The target was the ATP-dependent Clp protease adaptor ClpS from Leptospira.

Target sequence: MTVFANTAQPGTLEEVELSVKDSGGPWKVVLWDDDHHTYDYVIEMLMEVCQITWEKAFQHAIEVDTKKKTIVFIGELEHAEFVQERISDFGPDPRMTSSKGSMTATLEH

Starting nanobody, numbered sequentially along the chain: QLQLVESGGGLVQAGGSMRLSCAASRNIEPYIMGWHRQAPGKQRELVAKILYGRQFFADSVKGRFTISRDNTKNTVYLQMNSLKVEDTAVYYCAAQELGGRDSYWGQGTQVTVSS

Folding the sequences together gives this model.
Amino acid sequence: MTVFANTAQPGTLEEVELSVKDSGGPWKVVLWDDDHHTYDYVIEMLMEVCQITWEKAFQHAIEVDTKKKTIVFIGELEHAEFVQERISDFGPDPRMTSSKGSMTATLEH
Amino acid sequence: QLQLVESGGGLVQAGGSMRLSCAASRNIEPYIMGWHRQAPGKQRELVAKILYGRQFFADSVKGRFTISRDNTKNTVYLQMNSLKVEDTAVYYCAAQELGGRDSYWGQGTQVTVSS
């Protein structure tokens, strides 16, 4: 639970909201490999979701293919959560009949 | 089915250079072409990939290795410079489809770097 309160009144103690979860950076969005999405899918998805160049998306696609995961975004918590949500909503790869949904992305601090 | 044949491996002294070739049985333009290597007792690892005019290199070989392709000869090259003993491995050529999950592998060529 994150509670922020910074209200000062005469004669009262200021209540400081303590964050249960550090919302500042760096938060990492980790994309995980699976056997149900093609190179074309990963490149297209990352270009759209992360607004990166084709070359950068290709580098991520290689990394996830070879190392089973890749860090696709680093930043503030709210933005990282948005990127993770966009990845989760992108949908299945139409090039593969075994693809039933989006790739998996997780947050890492 | 795409067939890949590596050549150019052998023995080389540390600090030396070697060029590997990978001849493909058909047009390589629609494939991600690359090189992997496997040292004794280790897992196979990516060395380099090339797609169109874009290249990727593992951190351990950046600045020392280059990858190129000649589509008219259906051939991919790995130029290895400033070789180190830890570059000793069997090197495999690989091809992967962009719109599928199929991969094709060569038989491998041994590279041995002596001190």

All structures and binding effects described here were inferred by computation, not observed in experiments.

The first candidate combined I32→Y, K49→G, G99→Y and G100→Q. Binder I32, in CDR1, had rested against target Y39 and F58, and K49, in CDR2, against target I62, while both CDR3 glycines grazed the target around T38. Predicted affinity was lower than for the starting design, which was retained. The variant could not be placed reliably on the target, and no single mutation could be blamed.

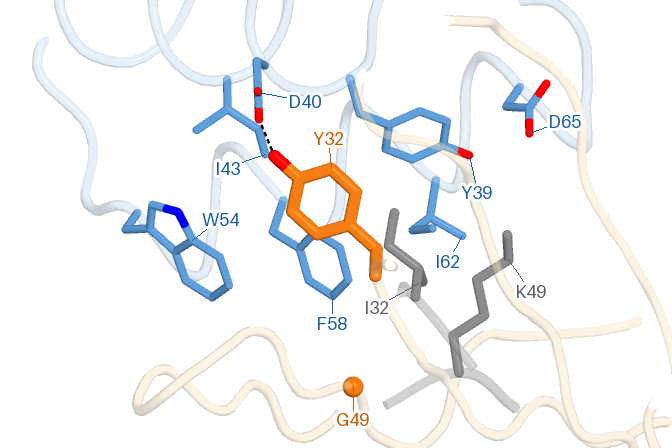
I32→Y and K49→G near target Y39, F58 and I62, with old side chains in gray, new ones in orange and target residues in blue. Here and below, any dashes link polar atoms that lie close in one sampled model; the description keeps to bonds found in a majority of the models.

L51→W enlarged a CDR2 leucine that lay against target W54 and F58. This candidate scored below the starting design and was dropped. Its binding mode was uncertain, but the bulky indole may have been too much to fit beside those aromatic rings.

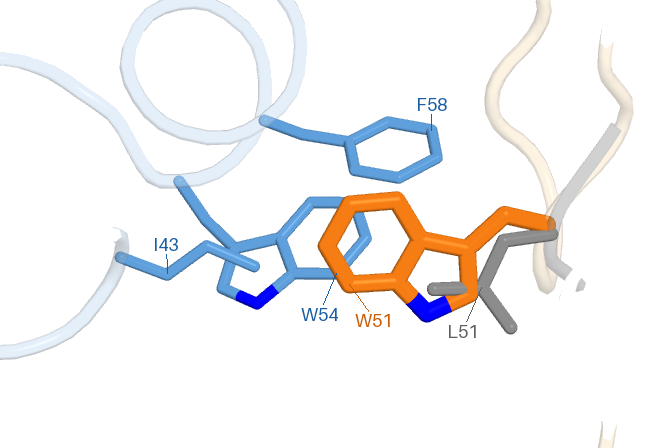
L51→W with target I43, W54 and F58.

F56→I put a branched aliphatic side chain in place of the CDR2 ring that touched target Q59 and I62. The mutation was predicted to destabilize the complex and was not kept. No dependable geometry emerged; isoleucine perhaps lacked the reach and flat face needed to cover this part of the target helix.

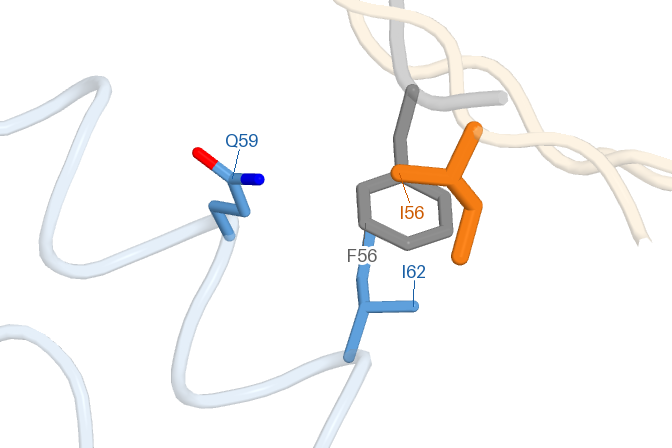
F56→I beside target Q59 and I62.

L51→Y offered target W54 and F58 a phenol ring in place of the leucine they had contacted. Predicted affinity was higher, and this became the best design so far. Binder Y51 kept both partners, and in CDR3, L98 gained packing against target Y39. A single ring probably met the aromatic pair better than leucine did, without the bulk of tryptophan.

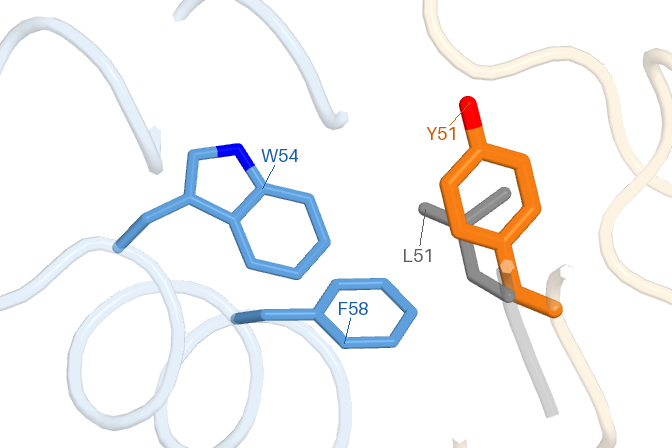
L51→Y beside target W54 and F58.

On that background, F56→Y added a hydroxyl to a binder ring that no longer held a steady contact with the target. The candidate scored about level with the best design so far and was not adopted. Y56 leaned on target I62, so tyrosine seemed to fit here, although the contact brought no evident advantage.

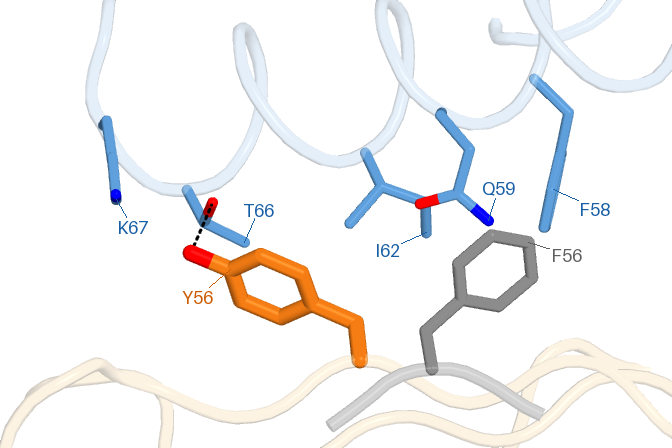
F56→Y with target F58, Q59, I62, T66 and K67.

I32→N, Y51→I, Q96→L and L98→V together altered all three CDRs. Binder I32, Q96 and L98 had surrounded target Y39, and Y51 had covered target W54 and F58. L98 had also formed backbone-to-backbone hydrogen bonds with target Y39 and D40. Predicted affinity was far lower, and the set was discarded. The complex was poorly defined. Reshaping so much of the surface facing the target's aromatics probably spoiled the fit, though the individual effects could not be separated.

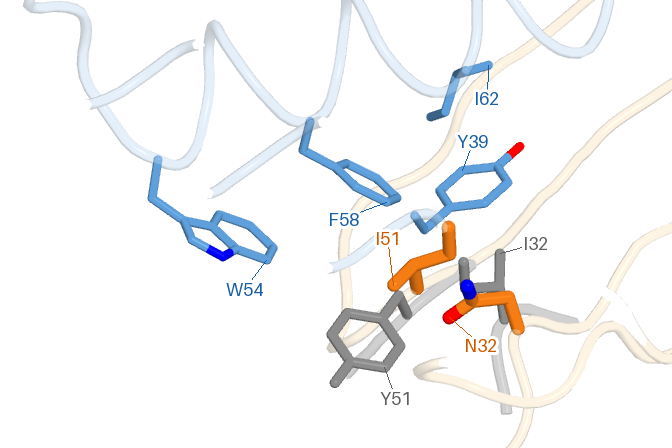
Y51→I and I32→N near target Y39, W54, F58 and I62.

L98→D introduced a charge at the CDR3 residue that touched target Y39 and paired with the backbone of Y39 and D40. It scored below the best design so far, so leucine stayed. The new contacts could not be assigned. Aspartate could in principle make the same backbone bonds, so the likelier costs were lost hydrophobic packing and repulsion from target D40.

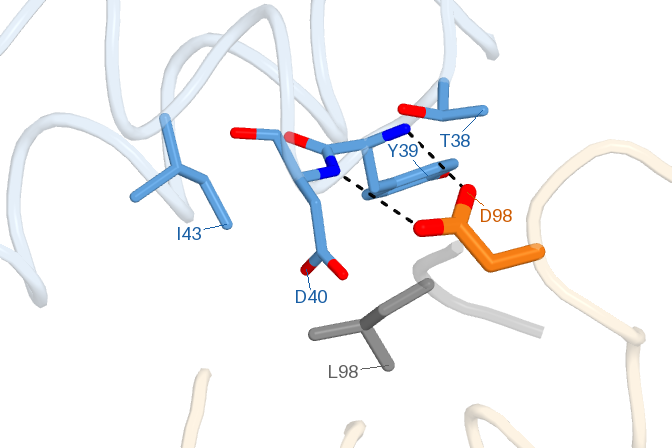
L98→D with target T38, Y39, D40 and I43.

K49→M and R54→L removed two positive charges from CDR2. In the best design so far, K49 lay along target I62 and formed a salt bridge with D65, while binder R54 paired with target E55. The double mutation was predicted to destabilize the complex severely and was set aside. It gave no trustworthy arrangement to inspect. Neither replacement could form a salt bridge, which plausibly mattered, but either position might have accounted for most of the loss.

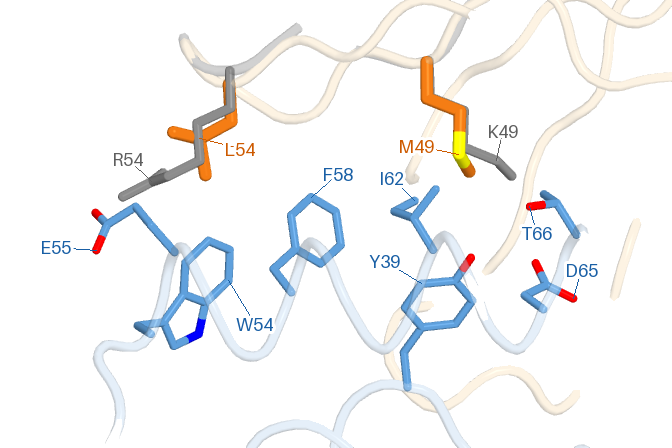
K49→M and R54→L near target E55, F58, I62 and D65.

R54→Y changed only the binder's partner for target E55, leaving K49 in place. This candidate scored above the best design so far and replaced it. The new tyrosine settled against target F58. The salt bridge to E55 thus appeared dispensable, at least when an aromatic contact took its place.

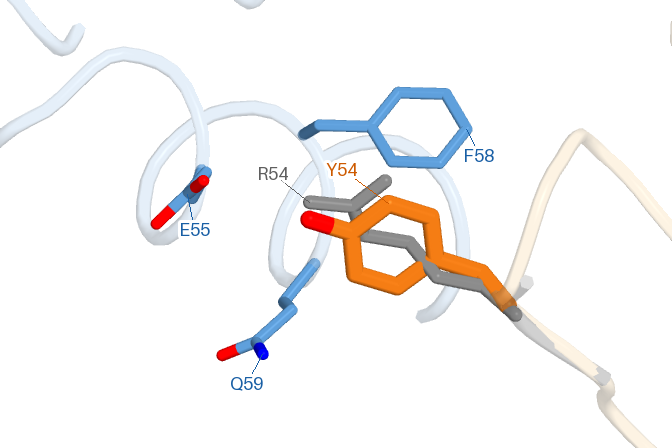
R54→Y with target E55, F58 and Q59.

F56→E placed an acid where the binder's phenylalanine was by then touching target I62 again. Predicted affinity was much lower, and phenylalanine was retained. The variant had no well-defined position on the target. Glutamate would be a poor cover for the hydrophobic I62, and nearby target E63 may have repelled it.

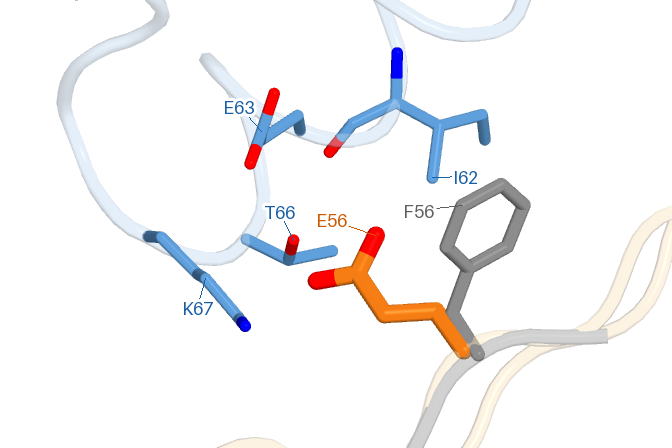
F56→E with target I62, E63, T66 and K67.

Y51→H substituted a smaller, more polar ring for the binder tyrosine lying on target W54 and F58. The result scored below the best design so far and went no further. H51 still reached both residues, but in CDR3, R101 lost its hydrogen bond to the backbone of target D34. Histidine presumably offered less hydrophobic surface to the same partners, leaving tyrosine the best match tried here.

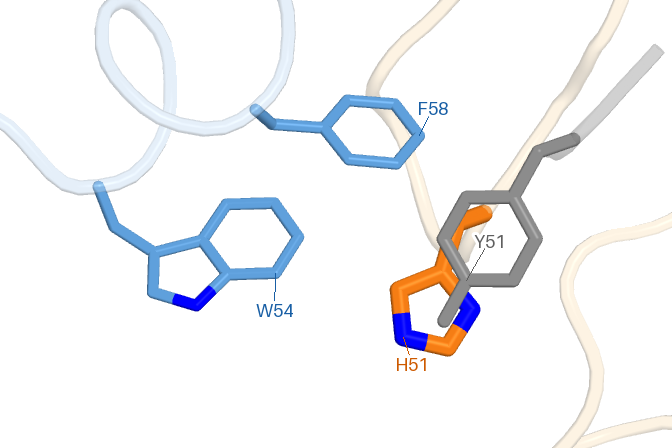
Y51→H beside target W54 and F58.

Another candidate joined F56→Y, next to target I62, with L98→D, G99→D and R101→F in CDR3. L98 had held target Y39 and D40, and G99 had skimmed T38, D40 and R95. Binder R101 had formed a salt bridge with target D35, hydrogen-bonded to the D34 backbone and touched T38 and M96. The combination was predicted to destabilize the complex greatly and was abandoned. Its interface could not be resolved. Removing arginine while adding two acids probably suited this acidic stretch of the target badly, and L98→D had already been unfavorable alone.

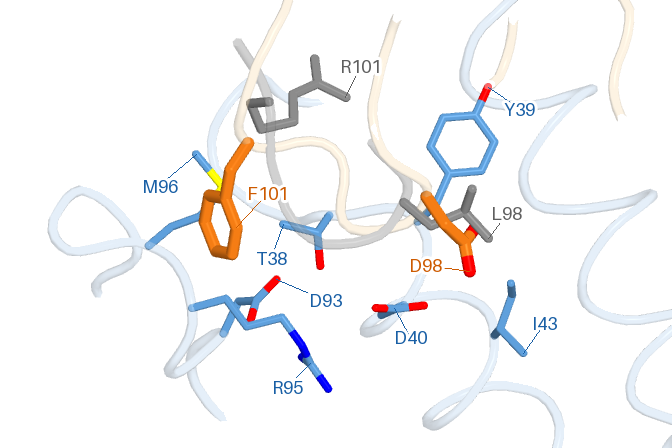
R101→F and L98→D near target T38, Y39, D40 and M96.

F56→Y was then paired with Y52→K, also in CDR2. Binder F56 had contacted target I62, whereas Y52 had no lasting partner on the target. Predicted affinity was higher, and both mutations were carried forward. Y56 spanned target Q59 and I62, while K52 made no steady contact. The broader packing may have helped, as might a positive charge near an acidic target. Because F56→Y alone had been neutral on an earlier background, the credit remained unclear.

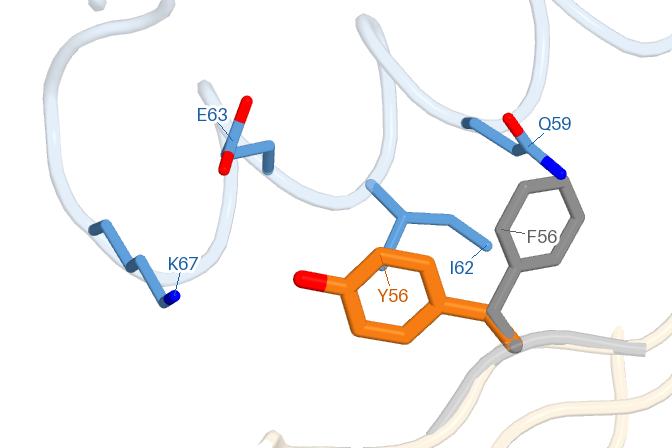
F56→Y with target Q59, I62, E63 and K67.

D102→P altered a CDR3 residue that followed R101 and had no steady target contact of its own. It scored far below the best design so far, which stood. P102 also stayed off the target, but R101 traded its hydrogen bond to the backbone of target H37 for one to that of D35. Proline may have constrained the loop awkwardly in this sequence context, although that small rearrangement hardly explained so large a drop.

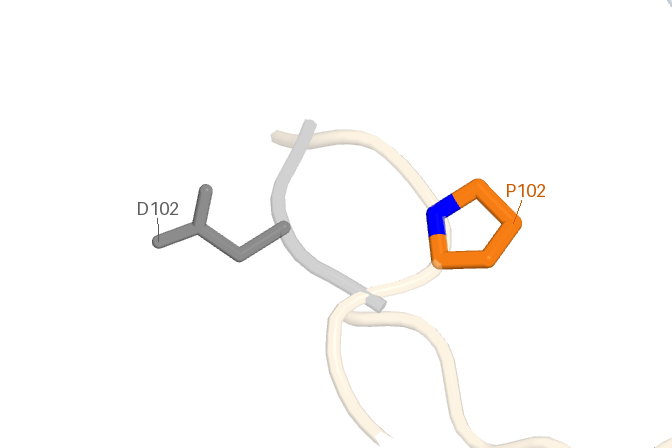
D102→P, with no target residue close enough to be drawn.

G53→E in CDR2 came together with G99→D, G100→S and S103→T in CDR3. Binder G53 and S103 had made no consistent target contact; G99 had brushed target T38, D40 and R95, and G100 only T38. These mutations were predicted to stabilize the complex, and all four were kept. The contacts were essentially unchanged and did not explain the gain. Replacing three glycines may have reduced loop flexibility, but no mutation was tested separately.

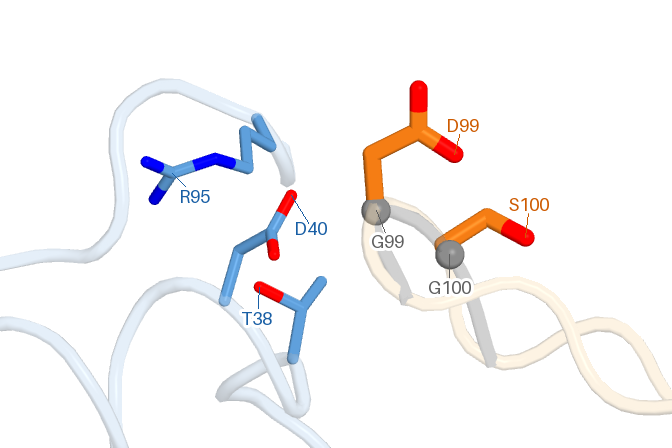
G99→D and G100→S near target T38, D40 and R95.

D102→P returned on this new background alongside E97→R. Neither of the original CDR3 acids had engaged the target steadily. The pair scored above the best design so far and was adopted. Neither new residue made a lasting contact, but binder L98 gained packing against target W54, while K49 lost a hydrogen bond to target Y39 and its salt bridge with D65. A reshaped, less negative loop may have suited the acidic target. Proline's effect apparently depended on context, whether that came from R97, the preceding mutations or both.

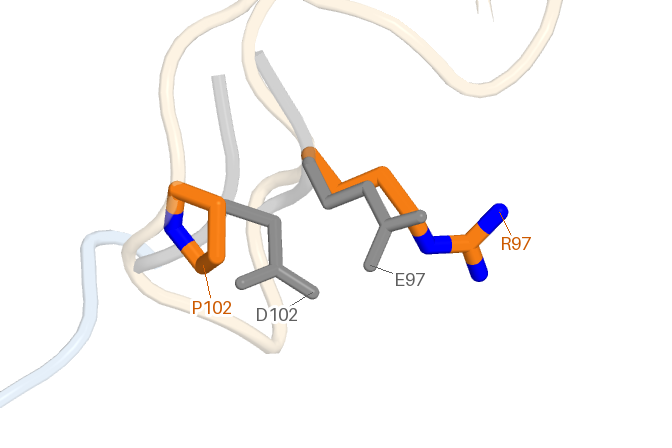
E97→R and D102→P, with no target residue near enough to be shown.

Y54→F removed the hydroxyl from the binder tyrosine that now lay against target W54, E55 and F58. Predicted affinity was about the same, and tyrosine stayed. Phenylalanine touched the same residues, suggesting that the ring did most of the work.

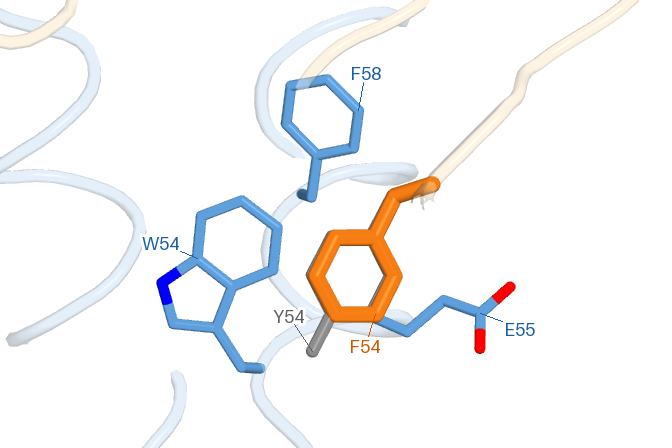
Binder Y54→F with target W54, E55 and F58.

The best design overall carried L51→Y, Y52→K, G53→E, R54→Y, F56→Y, E97→R, G99→D, G100→S, D102→P and S103→T. Its predicted affinity was far higher than that of the starting nanobody, and its interface was modelled with confidence.

Final sequence: QLQLVESGGGLVQAGGSMRLSCAASRNIEPYIMGWHRQAPGKQRELVAKIYKEYQYFADSVKGRFTISRDNTKNTVYLQMNSLKVEDTAVYYCAAQRLDSRPTYWGQGTQVTVSS

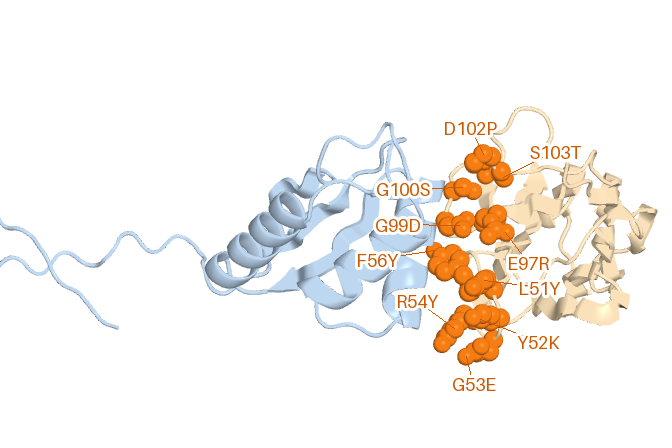
The whole final complex, with the target in pale blue, the binder in pale orange and side chains that differ from the start as orange spheres.

Taken together, the predictions favored a binder that laid aromatic CDR2 side chains along the target helix bearing W54, F58 and I62. At binder position 51, tyrosine was preferred to leucine, histidine or tryptophan. Tyrosine or phenylalanine served at 54 and 56, with the final Y56 resting on target I62 and E63. Around these rings, binder I32 met target Y39 and F58, K49 met target I62, and framework L46 met target T66, though none of these three was varied alone.

In CDR3, the favored design kept a hydrophobic L98, backbone-bonded to target Y39 and D40, and a positive R101, which paired with target D35 and hydrogen-bonded to the backbone of D34 and H37. The predictions argued against acids at binder positions 56 and 98, isoleucine at 56, and proline at 102 without accompanying changes. Every combination that replaced I32, K49 or R101 also fared poorly. Loop positions with little direct contact left more room for change, provided the central packing and polar anchors stayed in place.